Side-chain swaps in a minibinder against a Tetracyclin repressor-like protein

The target is the Tetracyclin repressor-like C-terminal domain-containing protein from Actinomycetes.

Target sequence: MATLRRAAELFTHLVWAPAEHERPGLARLRAVCDAWARYLVEERETFPGGCLFATASIEFDARAGAVREEVARLLRVWRVRLAHDVRVAIGEGELAAGTDVEQVVFELNGIFLALNQQLQLFRDERAVERARRACERLLS

Starting minibinder sequence: MTDVEKIAQEVVNSLDTSDPDAVAKEAVKVYEKYAKENGVNPDTAKSFMMQYEVYSQAMAILEA

Backbone model:
Amino acid sequence: MATLRRAAELFTHLVWAPAEHERPGLARLRAVCDAWARYLVEERETFPGGCLFATASIEFDARAGAVREEVARLLRVWRVRLAHDVRVAIGEGELAAGTDVEQVVFELNGIFLALNQQLQLFRDERAVERARRACERLLS
Amino acid sequence: MTDVEKIAQEVVNSLDTSDPDAVAKEAVKVYEKYAKENGVNPDTAKSFMMQYEVYSQAMAILEA
């Protein structure tokens, strides 16, 4: 629990805090994506397997049920906050009115799962630019 | 912190479901209401951690 709390605090400090003063909607979504990519690179050796969210989404282990449950709770709140900014972006005309909010959130998380894997398993830093391009296409 | 417990109880009281996704959405929403009423910026990293704490406490109440 202390390690999980430490990881959550680090993630929010490094990913959410840099973006927290940006205008809600597209600007904040882009700032979050930039901070998230930077976090995955700079903190790639801080925890086994890299990003806590990537670790949780790959392995659900009954032996570590309480840890898994807390990671899932963090991810649910994280997804709600992302969905909020997607909805704001739609309401401001920054994303198309027919945009599927939950699909965008799903895809954003998928991009960063892929980035974590490419950095951790393949040590391929070219994935940073691939993730940035994917976010740009998704948020256009 | 007693504010987390009060807000989490309000989240539980406002729902007739224990679906974790619904509870998370409500925890974010109820905390935003609290933040606005008290001059707290709901968009900060600190508020994110508070929403997580509120959500975790609400789930604990429901599971008791």

All structures and effects on binding described here are computed predictions, presumably reasonable but not measured.

The first mutant carries the swap Y52F, which is predicted to leave the interaction with the target much as it is. Binder Y52, in helix 3, lies against target R73 and L74 and hydrogen bonds to target E70. Phenylalanine lacks the hydroxyl for that bond but still touches all three residues, which suggests that the ring matters more than its polar tip. The starting design remains the incumbent, the best design so far and the one from which each new mutant is made.

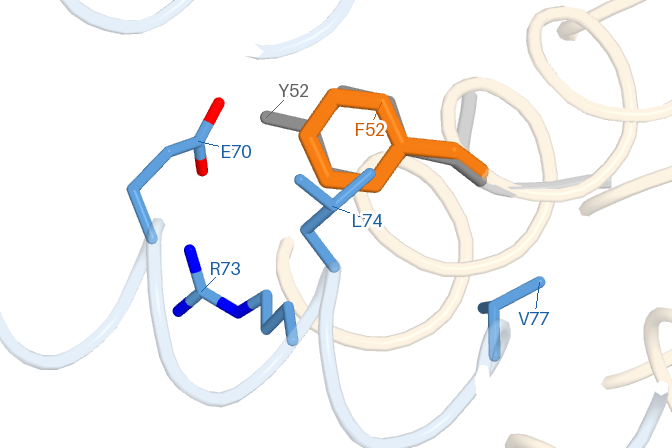
Y52F beside target E70, R73, L74 and V77, with the old side chain in gray, the new one in orange and the target's residues in blue. Here and below, any dashes link polar atoms that lie close in one sampled model; the text counts only contacts that most of the models share.

With E63Y, the binder likely ranks alongside the incumbent. Binder E63, near the end of helix 3, forms a salt bridge with target R73, whereas tyrosine finds no lasting partner. The bridge appears to be worth little, and the swap is not kept.

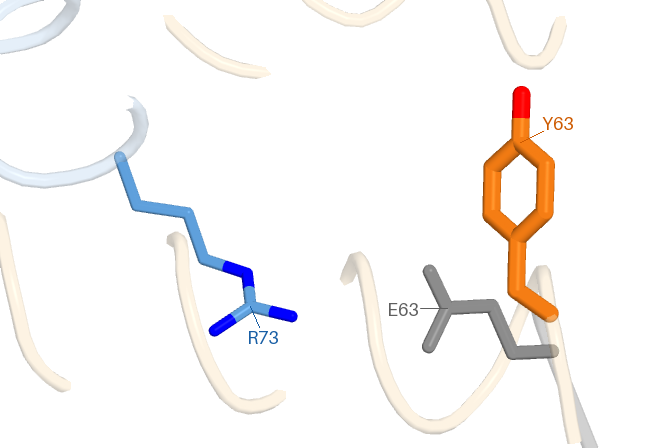
E63Y shown with target R73.

The E63Q mutant's affinity for the target is estimated to be close to that of the incumbent. Glutamine keeps roughly the shape of glutamate without its charge, and it too gives up the bridge to target R73. Two quite different replacements thus agree that this ion pair is dispensable, as is common for charges that water can readily solvate. The incumbent stands.

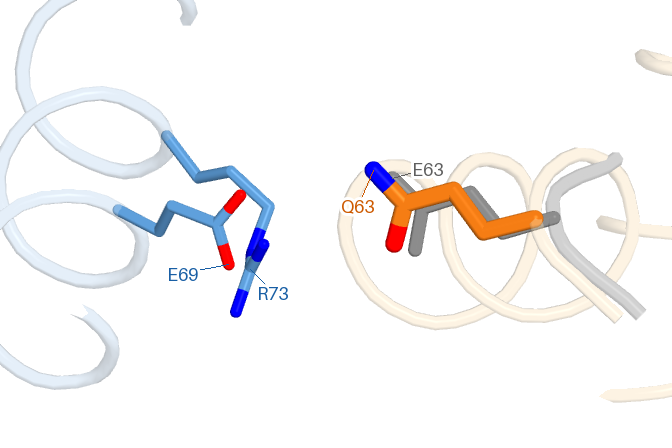
E63Q shown with target E69 and R73.

If the binder takes on D21P/Y52F/S56D, its engagement with the target is expected to be severely impaired. Binder D21, in helix 2, forms salt bridges with target R76 and R79, while proline only grazes R76. Binder F52 rests against target L74 and V77. Where binder S56 hydrogen bonds to target E70, aspartate puts a negative charge beside that acid, although it also pairs with target R73. Since Y52F alone is tolerated, the lost bridges and the repulsion are the likelier causes, but their shares cannot be separated.

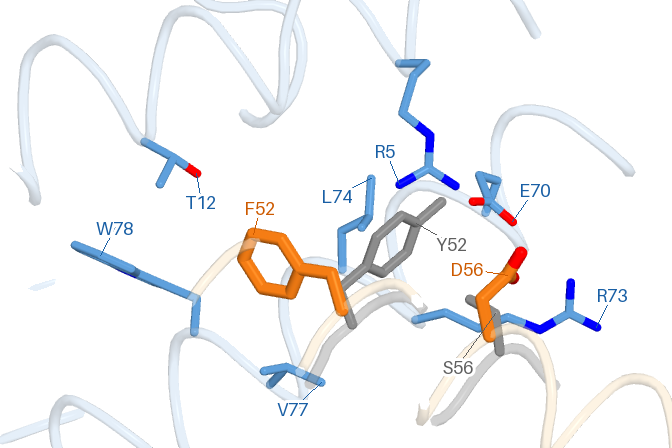
Y52F and S56D among target residues including E70, R73, L74 and V77.

The main point about D21N/V28K/A45L is that it greatly weakens the predicted interaction. In the incumbent, binder D21 pairs with target R76 and R79, binder V28 touches target V80, and binder A45 sits against target A17 with its backbone bonded to target E20. The mutant cannot be placed reliably on the target, so its contacts are unknown. Removing an acid, charging a nonpolar contact and enlarging a close-fitting residue could each contribute.

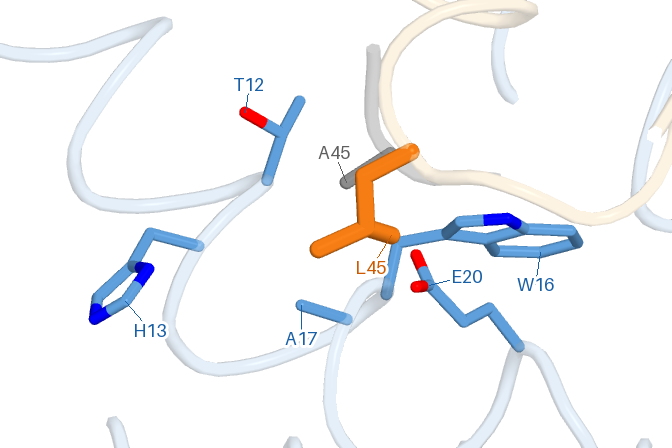
A45L, with the mutant laid onto the earlier design's pose, near target T12, H13, W16, A17 and E20.

With D21W/D43W/Y55W, the binder likely ranks far below the incumbent. Besides the bridges of binder D21, these swaps disturb two well-connected positions. Binder D43, in the loop before helix 3, pairs with target R28 and makes backbone hydrogen bonds with target W16 and R81, while binder Y55 lies across target R73, R76 and V77. No trustworthy bound arrangement emerges. Trading two acids for bulky rings plausibly suits this arginine-rich surface poorly, though no single swap can be blamed.

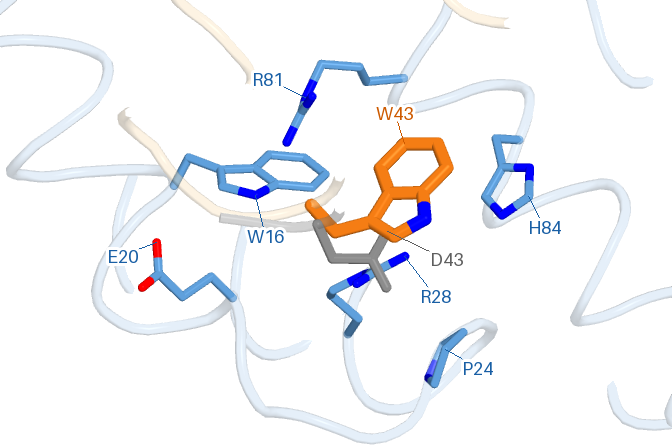
D43W shown with target W16, E20, P24, R28, R81 and H84.

The Y52N mutant's affinity is estimated to be lower than that of the incumbent. Asparagine touches target L74 and V77 but loses the tyrosine's contacts with target E70 and R73. Elsewhere, binder Q51 loses its hydrogen bond to target R81 and binder E53 its bridge to target R5, and new bridges from binder E32 and D43 to target R81 evidently do not compensate. Set beside Y52F, this suggests that position 52 needs a large ring to cover the target's leucine and the aliphatic stem of its arginine.

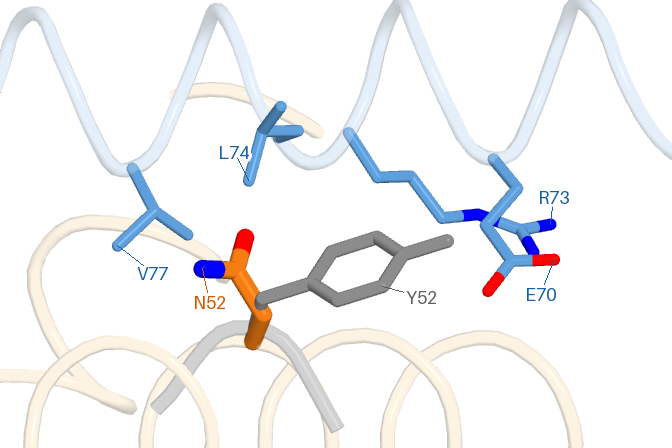
Y52N beside target E70, R73, L74 and V77.

If the binder takes on D43R/A45T, its modelled engagement is greatly impaired. Arginine at binder position 43 replaces the salt bridge to target R28 with a positive charge close to both R28 and R81. Binder T45 touches target T12, giving up the alanine's contact with target A17 and its backbone bond to target E20, and binder T44 also parts from E20. Charge repulsion is a natural explanation, but the threonine may share the responsibility.

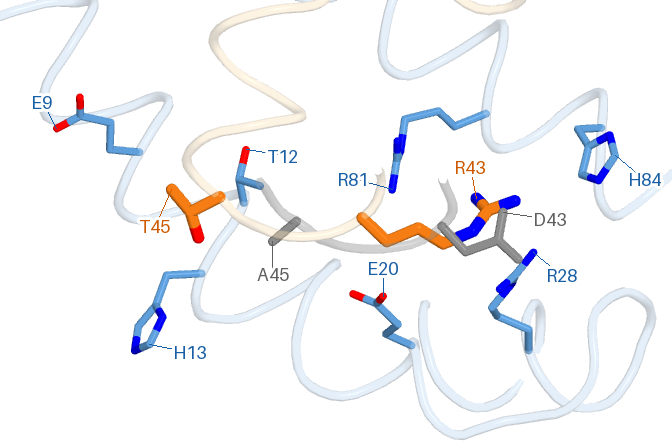
D43R and A45T among target residues including T12, E20, R28 and R81.

The thing to know about E53D is that it is predicted to strengthen the interaction. Either acid at this position in binder helix 3 forms a salt bridge with target R5, and elsewhere binder D43 exchanges its backbone bond to target R81 for a salt bridge. These contacts do not clearly explain the gain, although the shorter aspartate may have less flexibility to lose on pairing. The E53D mutant becomes the incumbent.

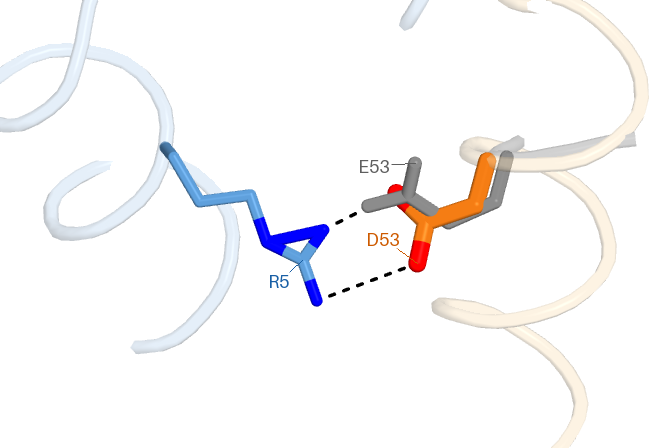
E53D shown with target R5.

With D21S/K25M/Y52I, the binder likely ranks below the new incumbent. It also sits differently on the target. Binder S21 hydrogen bonds to target R81 in place of the bridges to R76 and R79. Binder M25 lies against target R73 and V77, where the lysine only brushes V80 and E102. Binder I52 leaves the tyrosine's site around target L74 for V80, A83 and R87. Because the whole pose shifts, the result says little about any one swap.

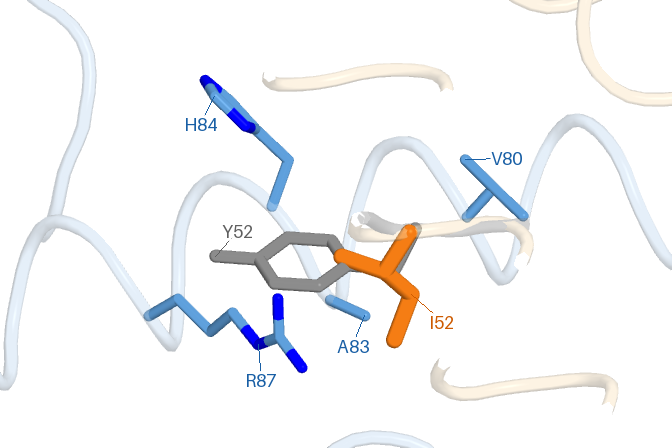
Y52I, with the old binder laid onto the new pose, near target V80, A83, H84 and R87.

The affinity of the A24D/T44N mutant is estimated to be far lower than that of the incumbent. Before the swaps, binder A24 rests against target R76 and binder T44 against target E20; afterwards there is no dependable pose to inspect. An acid near an arginine might seem attractive, but burying a charge between helices can be costly. That reading is tentative, since the loop changes at the same time.

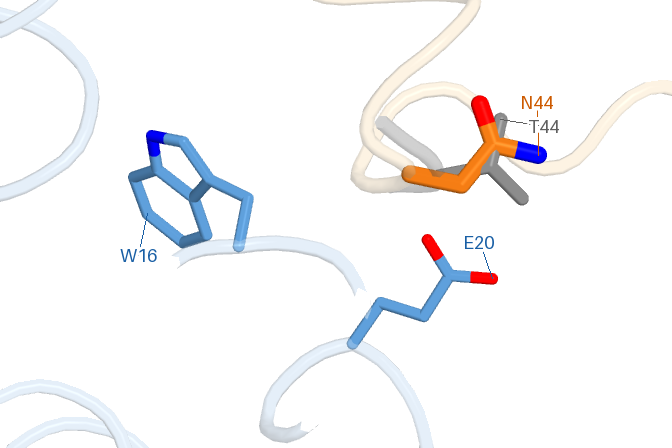
T44N shown with target W16 and E20.

If the binder takes on A24V/S56T, its engagement is expected to be enhanced. Valine at binder position 24 keeps the alanine's contact with target R76 and also reaches the nonpolar V77 and V80. Binder S56 only skims target E70 and R73 in the incumbent, whereas threonine lies against R73 and hydrogen bonds to it. Both swaps add a little bulk that seems to improve the fit, and they are carried forward together, joining D53 in the new incumbent.

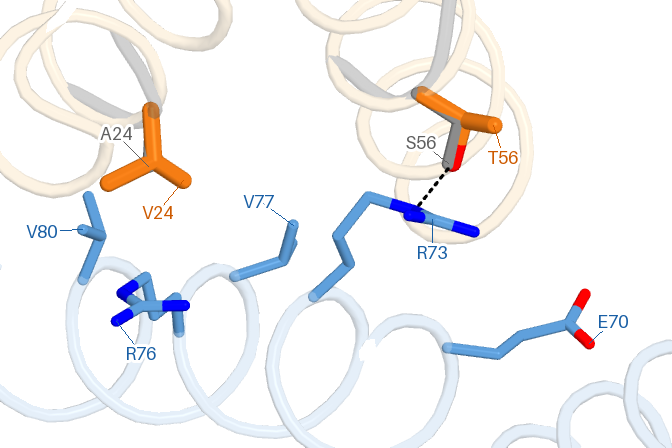
A24V and S56T with target E70, R73, R76, V77 and V80.

The main point about D43N is that it weakens the predicted interaction. In the incumbent, binder D43 forms salt bridges with target R28 and R81 and a backbone bond with target W16. Asparagine touches W16 and hydrogen bonds to R81, but it loses both bridges and no longer contacts R28. Because the two side chains are nearly the same size, this single swap points to the negative charge as the valuable feature.

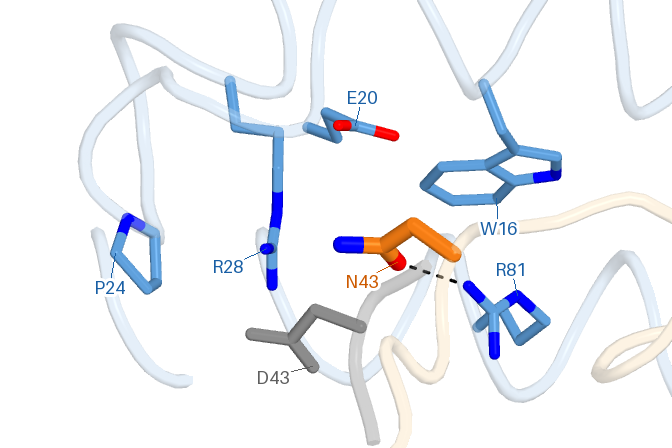
D43N beside target W16, E20, P24, R28 and R81.

With D53E/Y55D, the binder likely ranks far below the incumbent. One swap undoes the favorable shortening of the acid that pairs with target R5. The other replaces the ring lying over target R73, R76 and V77 with a small charged group. No convincing complex is obtained. Since the starting design docks with E53, the loss of binder Y55 is the stronger suspect, although it is not tested alone.

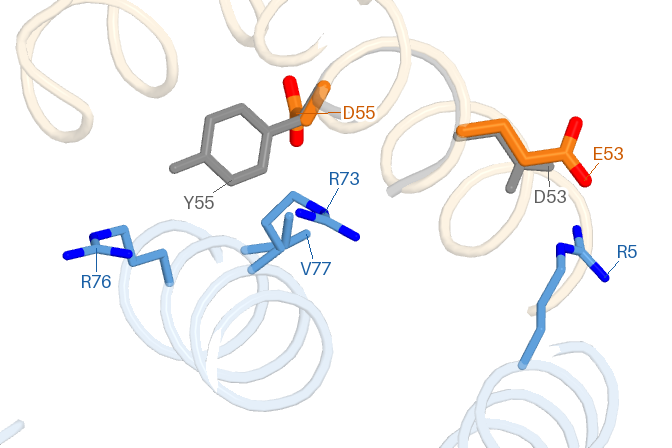
Y55D and D53E, with the mutant laid onto the earlier design's pose, near target R5, R73, R76 and V77.

The M49A/D53E/T56S mutant's affinity is estimated to be much lower than that of the incumbent. Binder M49 stretches along target R5, A8, E9 and T12, and alanine holds on to none of them. Binder E53 still pairs with target R5, while binder S56 retains only a glancing contact with target R73. Removing the methionine probably leaves a gap at the interface, but its effect is mixed with those of the two reversions.

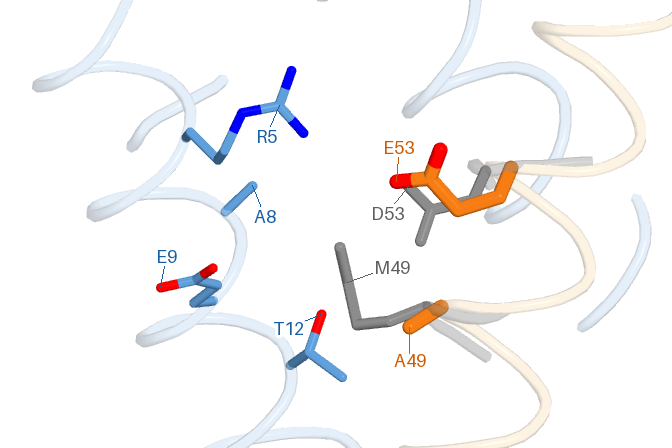
M49A and D53E with target R5, A8, E9 and T12.

If the binder takes on E32N/Y34W/A45H, its engagement is predicted to be enhanced. Binder N32 gives up the salt bridge that E32 makes with target R81 in the incumbent, and binder position 34 has no stable target contact before or after. Binder H45 keeps the alanine's contact with target A17 and backbone bond to target E20, adds a further hydrogen bond to E20, and spreads over target T12, H13 and W16. Nearby, binder P42, D43 and T44 gain backbone hydrogen bonds with target R81, while D43 loses its bridge to that arginine. Histidine, offering both a flat ring and polar nitrogens, is a plausible source of the gain, but no mutant isolates it. All three swaps pass into the incumbent.

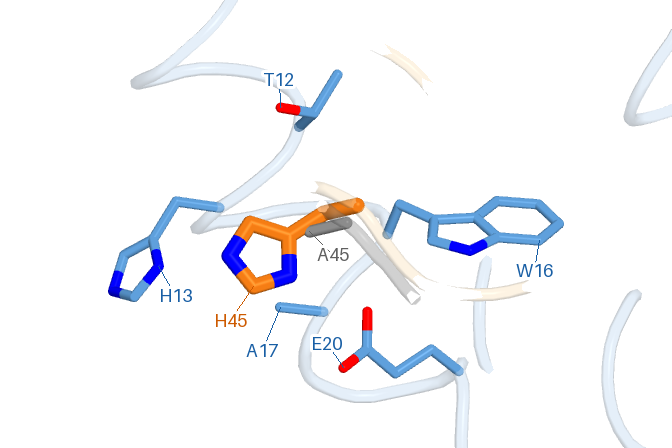
A45H beside target T12, H13, W16, A17 and E20.

The thing to know about T56S is that it leaves the computed interaction essentially unchanged. Serine keeps the hydrogen bond to target R73 and loses only the threonine's close packing against it. The methyl group seems to matter little in this background, and the incumbent keeps T56.

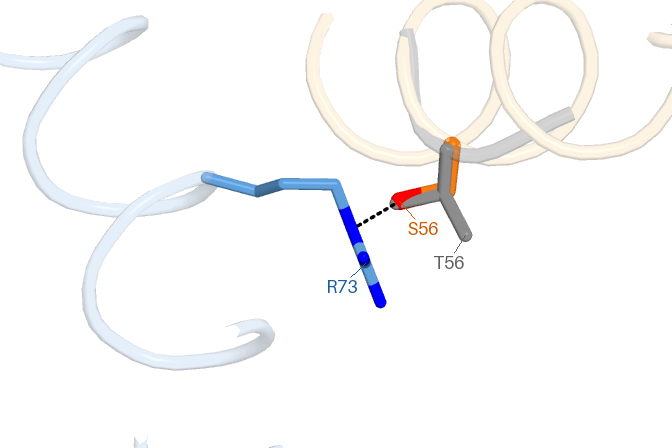
T56S shown with target R73.

With V24A, the binder likely ranks alongside the incumbent. Valine contacts target R76, V77 and V80, whereas alanine scarcely reaches R76 and V80, so the contacts do not explain the tie. Each half of the A24V/S56T pair can therefore be undone singly at little predicted cost, perhaps because the other half or the later swaps provide enough support. Binder V24 stays.

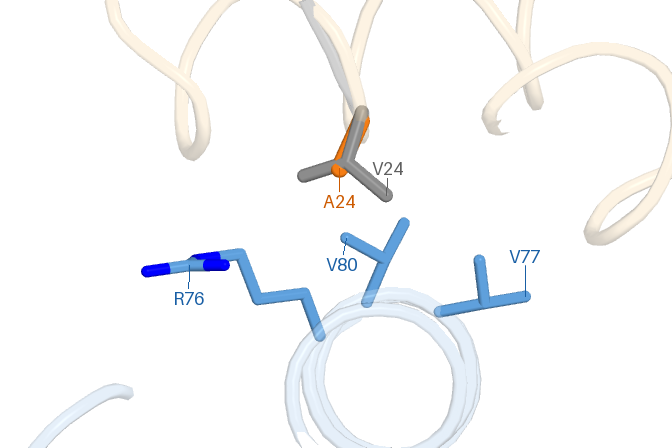
V24A beside target R76, V77 and V80.

The F48I mutant's affinity is estimated to be close to that of the incumbent. Binder F48 nestles among target T12, V77, W78 and R81; isoleucine keeps T12 and R81 and exchanges the others for target W16. Binder D43, T44 and Q51 lose hydrogen bonds with target R81, but D43 regains its bridge to that arginine and binder H45 bonds to target H13. The changes appear to balance, suggesting that a branched nonpolar side chain can stand in for the ring. The swap is not adopted.

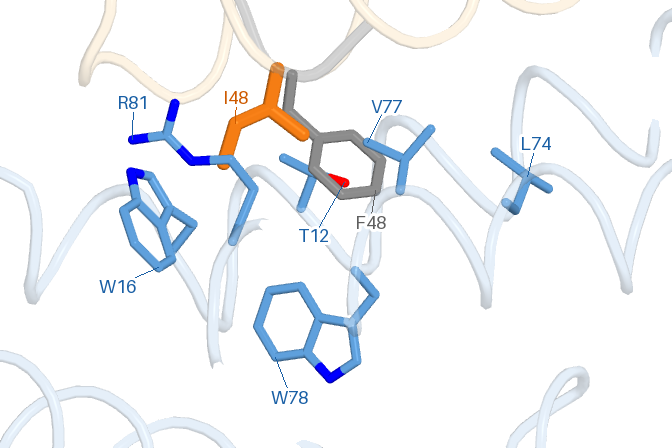
F48I among target T12, W16, L74, V77, W78 and R81.

The best design overall is thus the incumbent carrying A24V/E32N/Y34W/A45H/E53D/S56T. It is predicted to bind far better than the starting design, and its interface is modelled with confidence.

Final minibinder sequence: MTDVEKIAQEVVNSLDTSDPDAVVKEAVKVYNKWAKENGVNPDTHKSFMMQYDVYTQAMAILEA

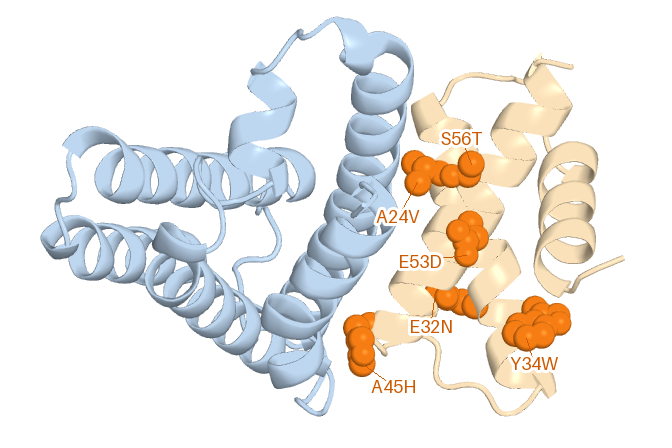
The whole final complex, with the target in pale blue, the binder in pale orange and the side chains that differ from the start as orange spheres.

Against this target, the predictions favor a binder that meets particular arginines with acids and covers the neighboring helical surface with substantial side chains. Binder helix 3 and the loop before it carry most of the interface. The clearest preferences, each resting on single swaps, are aspartate at binder position 43 near target R28 and R81, aspartate over glutamate at position 53 opposite target R5, and an aromatic ring at position 52 over target R73 and L74, with the hydroxyl optional. Binder position 48 accepts either phenylalanine or isoleucine.

Combined swaps lend more tentative support to histidine at binder position 45 against target T12, H13, W16, A17 and E20, and to keeping binder M49 and Y55. On binder helix 2, they suggest an acid at position 21 facing target R76 and modest nonpolar residues at 24 and 28 near target V80. Binder position 56 is served by either threonine or serine, and position 63 needs no charge. The predictions disfavor neutralizing binder D43 or shrinking Y52 to a small polar residue, and mutants that include a positive charge at 28 or 43 or an acid at 24, 55 or 56 all fare poorly. Although the target's surface is rich in arginine, negative charge appears to help only at specific positions, and is best kept away from nonpolar contacts and from target E70.